# Shaping a nanobody against a Pseudomonas DUF3757 protein

A methionine on a loop is the landmark of this site, lying beside strands rich in charged residues and tyrosines. The target is a DUF3757 domain-containing protein from the Pseudomonas fluorescens group, and the binder is a nanobody. All structures and binding effects described here are predicted by computation, not measured at the bench.

Target sequence: MITANTAKAFPGVSILKFYSLTAIGLLALMSNSYAAQWTCPPVENLQKNAGDGSSYSAMAVGGNWEGEGSTAEASLVEKLKFERAAIKTGKDSETKETIYYVSCDYGGTDMNDYLRMSRRFTALPKAVGTHWQENLCSASSVEDCGFEP

Starting nanobody: QVQLVETGGGLVQAGGSLRLSCAASGRTSRLHTMAWFRQAPGTEREFVALITRGGRTVYADSVKGRFVISRDNDKNMAYLQMNSLKSEDTAIYYCGADPFPSVERLRQPDWYNYWGQGTQVTVSS

Backbone model:
């Protein structure tokens, strides 16, 4: 932390460097929050919905992710890591219209500890990056399974 | 990634039998469920049978008592023994696999991440 005495010894340089580092840090955070590509929600952002069910949600830009866990235990998410994303085409069960969605898989060391999140899009998302094969992306970080909606 | 390869399809007369095999390769340790689906021309892919790694089975009503699904976890194989075949059983049979551990959800084809390319079964009258 630069004090006023340190800033006065090099007032333009020390104060400017401190403010510039702070401003650059804030701009970098704002730039990172406006990422050009989308990802599955990080596992730490998943929340169990209230009640006895096994449903989960995550808040995201442009809408929410919703999903289902293998158990209703509140601690399930603590056991999980991101494993896989999939870009899929399906049909709405009620309207029979074509739907496009991304599903995101999170697994634990116990194979019975599992969670799948999904989110619909108005068009088939495009895979981004080299970890995708036939619209499946296996990676340990959501950042490696980016896509464009 | 996981790859699934089906074998054992072919032409058989009504009343006959066939045995389908599905070999899984790649990262297979997470495959909780393996399943068979089928698709006839002009129809949607329909559930036939599934088997969990623990050996629990579920069958579609249309095949119950005639088809038997089995699994060899050490070889990463699933099998479908099809007996008393009918012309209505004519379809492309697909092997599916998925890590999600809910048999209820995995009756739905959209829940599966991994599919084979399919094998044709034709039952002549």
């Amino acid at each position: 932390m630069i004090t006023a005495n340190t800033a006065k010894a090099f007032p333009g340089v020390s104060i400017l460097k401190f403010y510039s580092l702070t401003a650059i840090g804030l701009l970098a955070l704002m730039s990172n929050s406006y990422a050009a590509q989308w990802t599955c929600p990080p596992v730490e952002n998943l929340q169990k919905n209230a009640g006895d069910g096994s449903s989960y949600s995550a808040m995201a830009v442009g809408g929410n992710w919703e999903g289902e866990g293998s158990t209703a235990e509140a601690s399930l998410v603590e056991k999980l890591k991101f494993e896989r994303a999939a870009i899929k085409t399906g049909k709405d069960s009620e309207t029979k219209e074509t739907i496009y969605y991304v599903s995101c898989d999170y697994g634990g060391t116990d194979m019975n500890d599992y969670l799948r999140m999904s989110r619909r899009f108005t068009a088939l998302p495009k895979a981004v990056g080299t970890h995708w094969q036939e619209n499946l992306c296996s990676a340990s970080s959501v950042e490696d399974c980016g896509f464009e909606p | 990634q996981v790859q699934l390869v089906e074998t054992g399809g072919g032409l058989v007369q009504a009343g006959g039998s066939l045995r389908l095999s599905c070999a899984a390769s790649g990262r297979t340790s997470r495959l909780h469920t393996m399943a068979w689906f089928r698709q006839a021309p002009g129809t949607e892919r329909e559930f036939v049978a599934l088997i969990t790694r623990g050996g629990r089975t579920v069958y579609a009503d249309s095949v119950k008592g005639r088809f038997v699904i089995s699994r060899d976890n050490d070889k990463n194989m699933a099998y479908l023994q099809m007996n008393s075949l009918k012309s209505e059983d004519t379809a492309i049979y697909y092997c599916g696999a998925d890590p999600f551990p809910s048999v209820e959800r995995l009756r739905q084809p959209d829940w599966y991440n991994y599919w084979g390319q399919g094998t044709q079964v034709t039952v002549s009258s």

Numbering runs sequentially along each chain and follows no antibody scheme. The binder's CDR1 and CDR2 loops meet that methionine, target M111, while CDR3 lies across target E68, K88, Y114 and R116. Each design is built on the current lead, initially the starting nanobody, and compared with it.

## 1. P101K/Y112N

In CDR3, binder P101 rests against target S70, N112 and Y114, while binder Y112 only grazes target K88. Replacing both is predicted to impair binding severely. The variant cannot be placed reliably on the target, so there are no contacts to interpret, and neither replacement can be singled out.

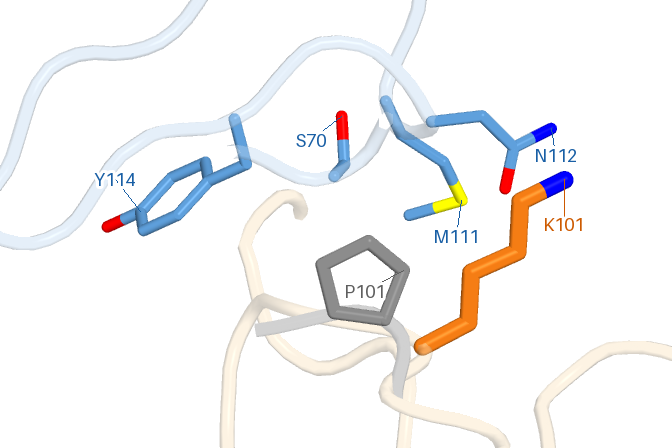
P101K laid onto the earlier design's pose near target S70, M111, N112 and Y114, with the old side chain gray, the new one orange and target residues blue. Only one of the repeated predictions is pictured each time, with dashes for its possible hydrogen bonds; the text follows the consensus of the predictions, so the two can differ.

## 2. Y112F

This replacement removes the hydroxyl from binder Y112, which lightly touches target K88. Predicted binding is essentially unchanged, and the starting nanobody remains the current lead. Phenylalanine makes the same faint contact, and binder D110 now leans on target G90. The hydroxyl appears dispensable.

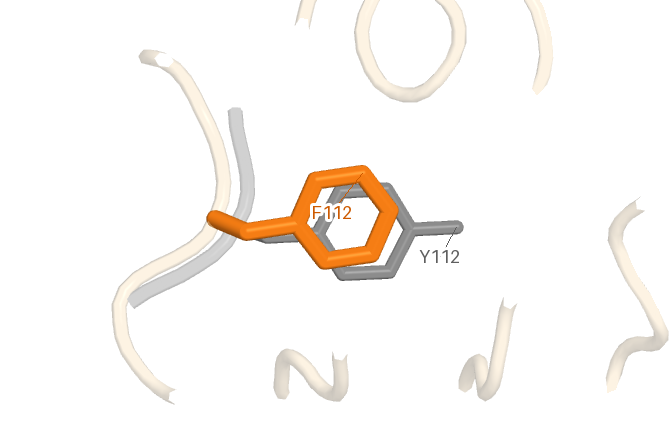
Y112F, with no target residue near enough to be drawn.

## 3. P99N

Binder P99, which sits against target Y114, becomes asparagine. The replacement is computed to be favorable, and this design becomes the current lead.

N99 keeps the contact and adds a hydrogen bond to that tyrosine, while the backbone of binder Y112 gains one to target K88. These polar interactions probably outweigh the apparent costs: binder D98 approaches the similarly charged target D105, and binder R30 leaves target Y114.

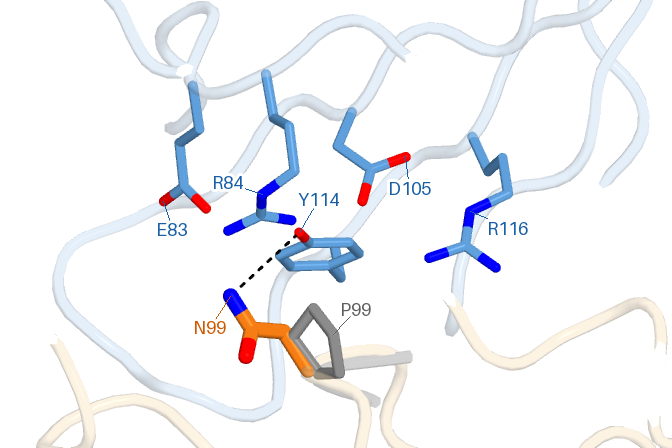
P99N among target E83, R84, D105, Y114 and R116.

## 4. H32N

In CDR1, binder H32 lies against target M111. Asparagine here is predicted to impair binding. The smaller side chain only brushes the methionine, and binder Y112 loses its backbone hydrogen bond to target K88. In this setting, poorer cover of M111 is a plausible cause.

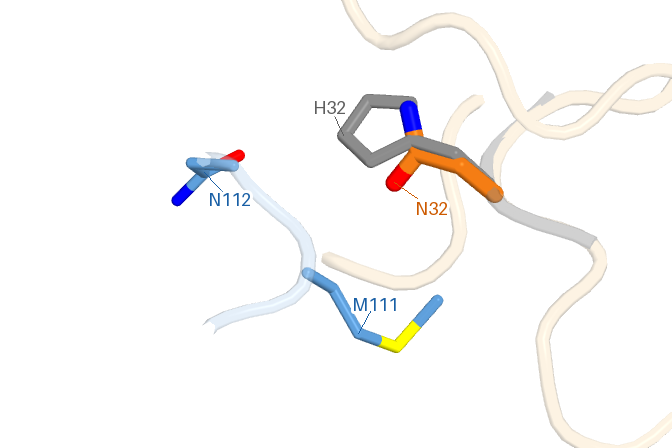
H32N beside target M111 and N112.

## 5. F100M

Methionine replaces binder F100, whose ring nestles among target E68, Y114, L115 and R116. The computed effect on binding is unfavorable. M100 contacts target D105 and Y114, and binder N99 trades target Y114 for a hydrogen bond to target R84. Although other hydrogen bonds also appear, a flexible chain probably fills this surface less well than a flat ring.

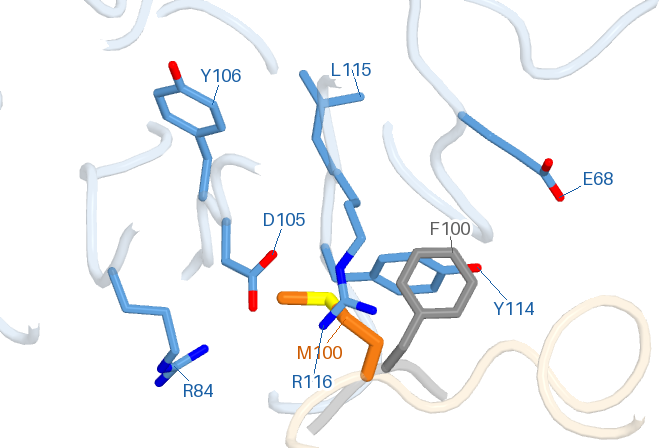
F100M with target E68, D105, Y114, L115 and R116.

## 6. D110E

Binder D110, which hydrogen-bonds to target K88 through its backbone, is lengthened by one methylene. Binding is predicted to be impaired. Glutamate preserves that bond, but the one from the backbone of binder Y112 to K88 disappears. With charge unchanged, the extra length may be disturbing the local fit of CDR3.

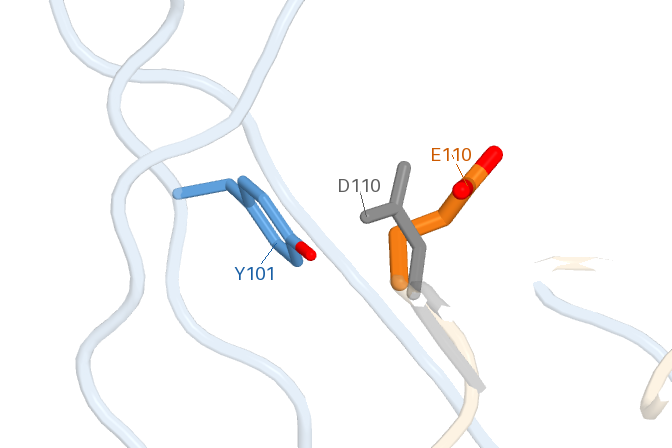
D110E next to target Y101.

## 7. L31F

Binder L31, in only marginal contact with target M111, becomes phenylalanine. The replacement is computed to be neutral and is not kept. The ring engages M111 no better. Binder F100 gains contact with target G69, while binder Q1 and R30 lose their polar links to the target; the contacts do not explain why those losses are tolerated.

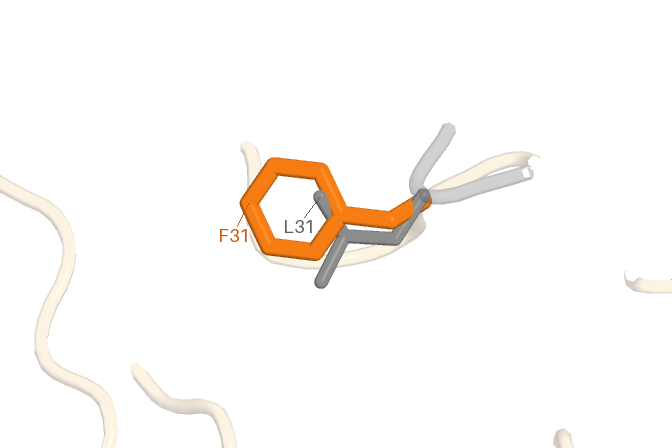
L31F, with no target residue within drawing range.

## 8. R30F

Binder R30 forms a salt bridge with target E83 and a hydrogen bond to the backbone of target G108. Putting phenylalanine there is predicted to impair binding. The ring settles against target M111, and binder N99 loses its hydrogen bond to target Y114. Nonpolar contact seems a poor exchange for the arginine's polar interactions.

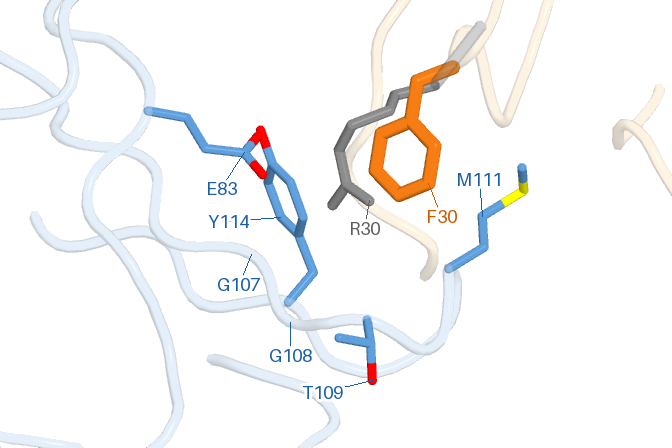
R30F near target E83, G108, M111 and Y114.

## 9. Y112D

Aspartate replaces binder Y112, whose backbone bonds to target K88 in the current lead. This is computed to be strongly unfavorable, and no dependable binding arrangement emerges. Since phenylalanine is tolerated in design 2, the ring may support the shape of CDR3, though the added charge could also contribute.

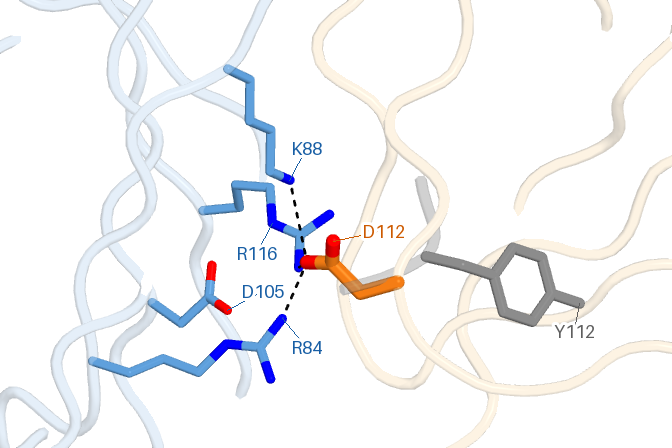
Y112D with target R84, K88, D105 and R116.

## 10. F100R

Binder F100, seated among target E68, Y114, L115 and R116, becomes arginine. A large impairment of binding is predicted. R100 still reaches target Y114 and R116, but brings its positive charge close to the latter, and binder N99 loses hold of target Y114. Repulsion likely compounds the loss of the ring.

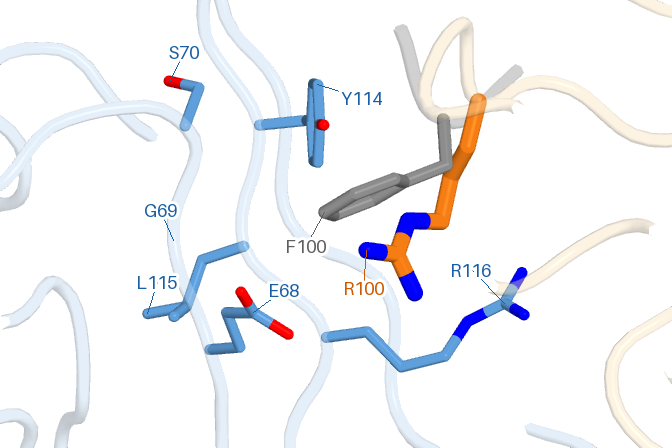
F100R among target E68, Y114, L115 and R116.

## 11. S29D/N99E

Binder S29 skims target M111, while binder N99 rests on target Y114 and hydrogen-bonds to it. Making both acidic leaves predicted binding about the same, so the current lead stands.

D29 stays peripheral. E99 keeps the tyrosine contact without the hydrogen bond and forms a salt bridge with target R84, but also lies near the acidic target D105. Gains and losses may cancel, although the paired replacements cannot be separated.

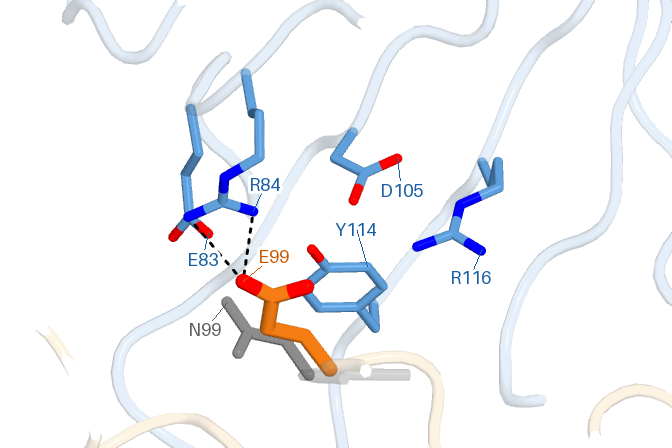
N99E near target E83, R84, D105, Y114 and R116.

## 12. R53M/Y112D

In CDR2, binder R53 leans on target M111; binder Y112 bonds through its backbone to target K88. Together, the replacements are computed to be highly unfavorable, and the complex is too uncertain to read. Y112D alone suffices for such a result, so we learn little about R53M.

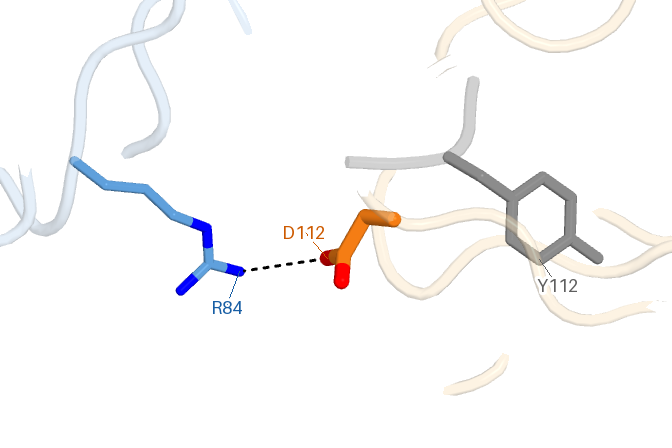
Y112D with target R84.

## 13. Y112S

Small, uncharged serine now replaces binder Y112, the backbone partner of target K88. It is predicted to impair binding greatly. S112 retains only a glancing contact with K88, and hydrogen bonds rearrange as far away as binder Q1. Added charge cannot explain this result, which strengthens the inference that the aromatic ring braces CDR3.

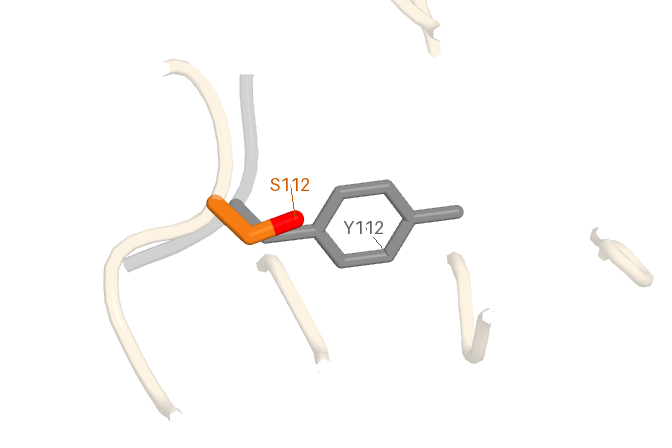
Y112S, with no target residue close enough to show.

## 14. R105L

Leucine replaces binder R105, which forms a salt bridge with target E68. The computed effect is strongly unfavorable. L105 hardly reaches the glutamate, and binder Q1 loses its hydrogen bond to the backbone of target L136. Depriving E68 of its charged partner is the likeliest cause.

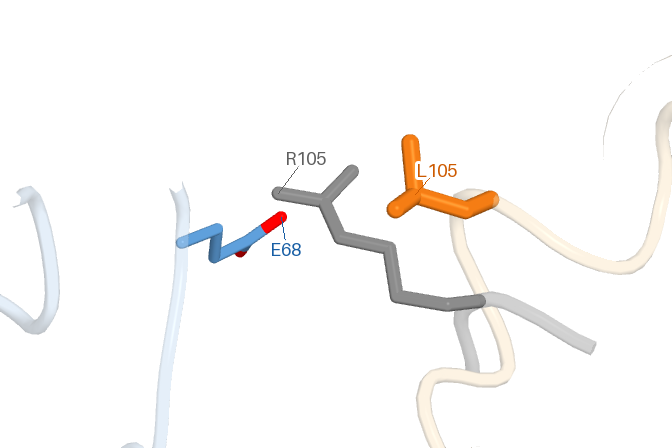
R105L opposite target E68.

## 15. H32N/P101Y

Binder H32 contacts target M111, and binder P101 lies against target S70, N112 and Y114. The pair of replacements is predicted to improve binding, and both join P99N in the current lead.

N32 sits against M111 this time, while binder Y101 merely brushes target Y114. Binder N99 moves from that tyrosine to target R84, binder E44 settles against target K91, and binder D98 no longer crowds target D105. The benefit may come from this wider adjustment, since the new ring touches so little.

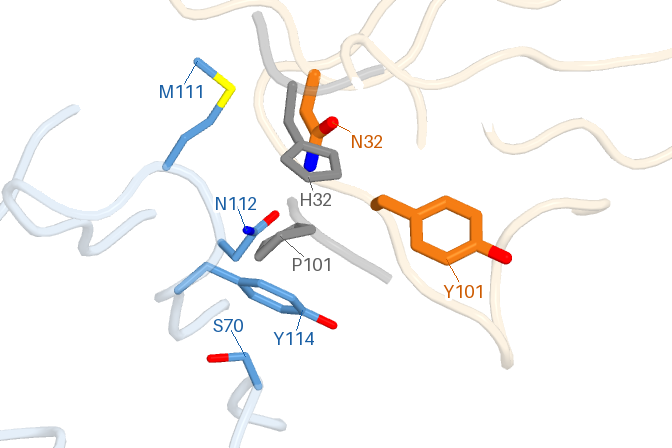
H32N/P101Y with target S70, M111, N112 and Y114.

## 16. R30Q

In the current lead, binder R30 hydrogen-bonds to the backbone of target G108. Glutamine in its place is computed to be very unfavorable. Q30 loses that bond and only grazes target M111, while CDR3 contacts reshuffle. As with R30F, arginine's reach and charge seem hard to replace beside this loop.

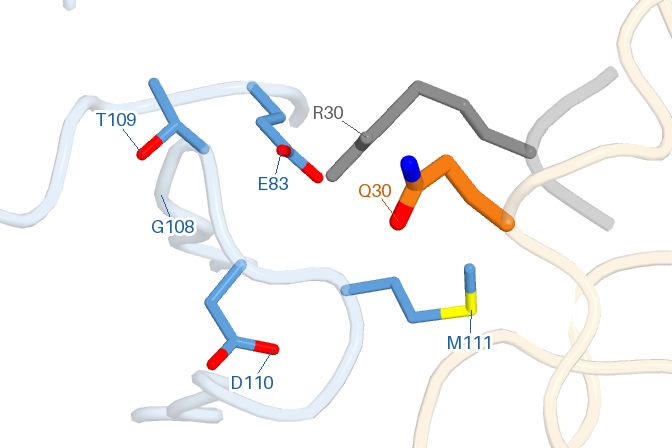
R30Q near target E83, G108, T109, D110 and M111.

## 17. R53S/D110H

Binder R53 touches target M111, while binder D110 rests on target G90 and Y101 and hydrogen-bonds to target K88 and Y101. This design is predicted to impair binding. S53 makes no lasting contact, and H110 keeps G90 and Y101 but loses the backbone bond to K88. Either loss could be responsible, even though binder R30 moves in against M111.

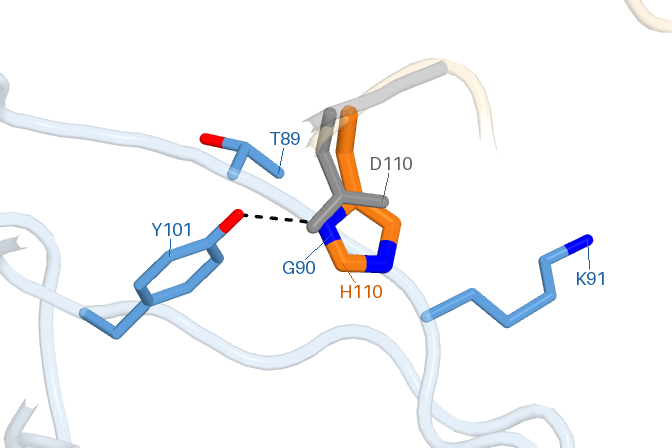
D110H beside target T89, G90, K91 and Y101.

## 18. N32H

Binder N32, lying against target M111, reverts to histidine. No appreciable change in binding is predicted, and the current lead keeps asparagine. H32 holds the methionine contact and adds a hydrogen bond to target N112. Either residue appears to serve alongside binder Y101, which points to P101Y as the source of the gain in design 15.

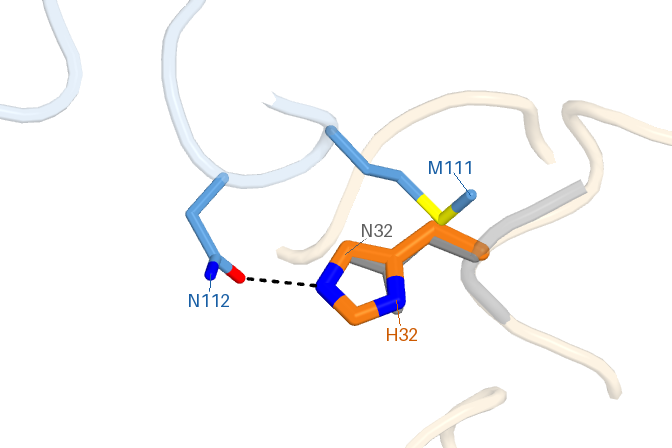
N32H beside target M111 and N112.

## The final design and what the target wants

The best overall is design 15, carrying H32N/P99N/P101Y. It is predicted to bind far better than the starting nanobody, and its interface is modelled with confidence.

Final sequence: QVQLVETGGGLVQAGGSLRLSCAASGRTSRLNTMAWFRQAPGTEREFVALITRGGRTVYADSVKGRFVISRDNDKNMAYLQMNSLKSEDTAIYYCGADNFYSVERLRQPDWYNYWGQGTQVTVSS

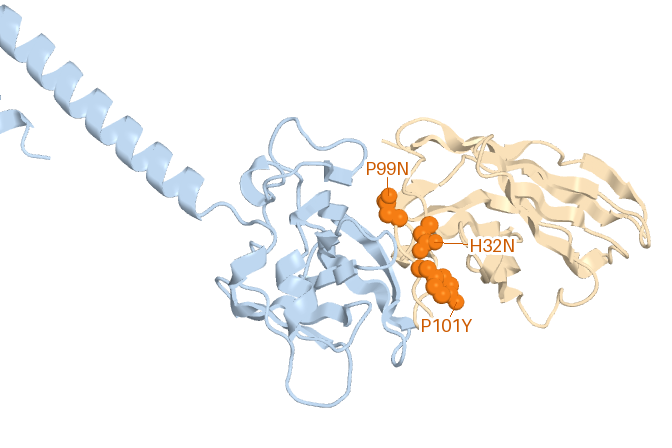
The final complex, with the target pale blue, the binder pale orange and the H32N/P99N/P101Y side chains as orange spheres.

The predictions favor an interface carried by CDR3, with binder F100 laying its ring against target Y114 and R116. They favor asparagine over proline at binder position 99, where it can hydrogen-bond to target Y114 or R84, and tyrosine at 101, apparently for an indirect benefit. Binder position 112 seems to need an aromatic ring despite its slight direct contact, and aspartate is the best residue tried at 110.

Arginine is preferred at binder position 30, by the target G108 backbone, and at 105, where it pairs with target E68 in the earlier lead. Binder position 32 accepts histidine or asparagine, seemingly as long as contact with target M111 survives. The predictions argue against removing either arginine, against methionine or a positive charge at binder position 100, and against a small polar residue at 112.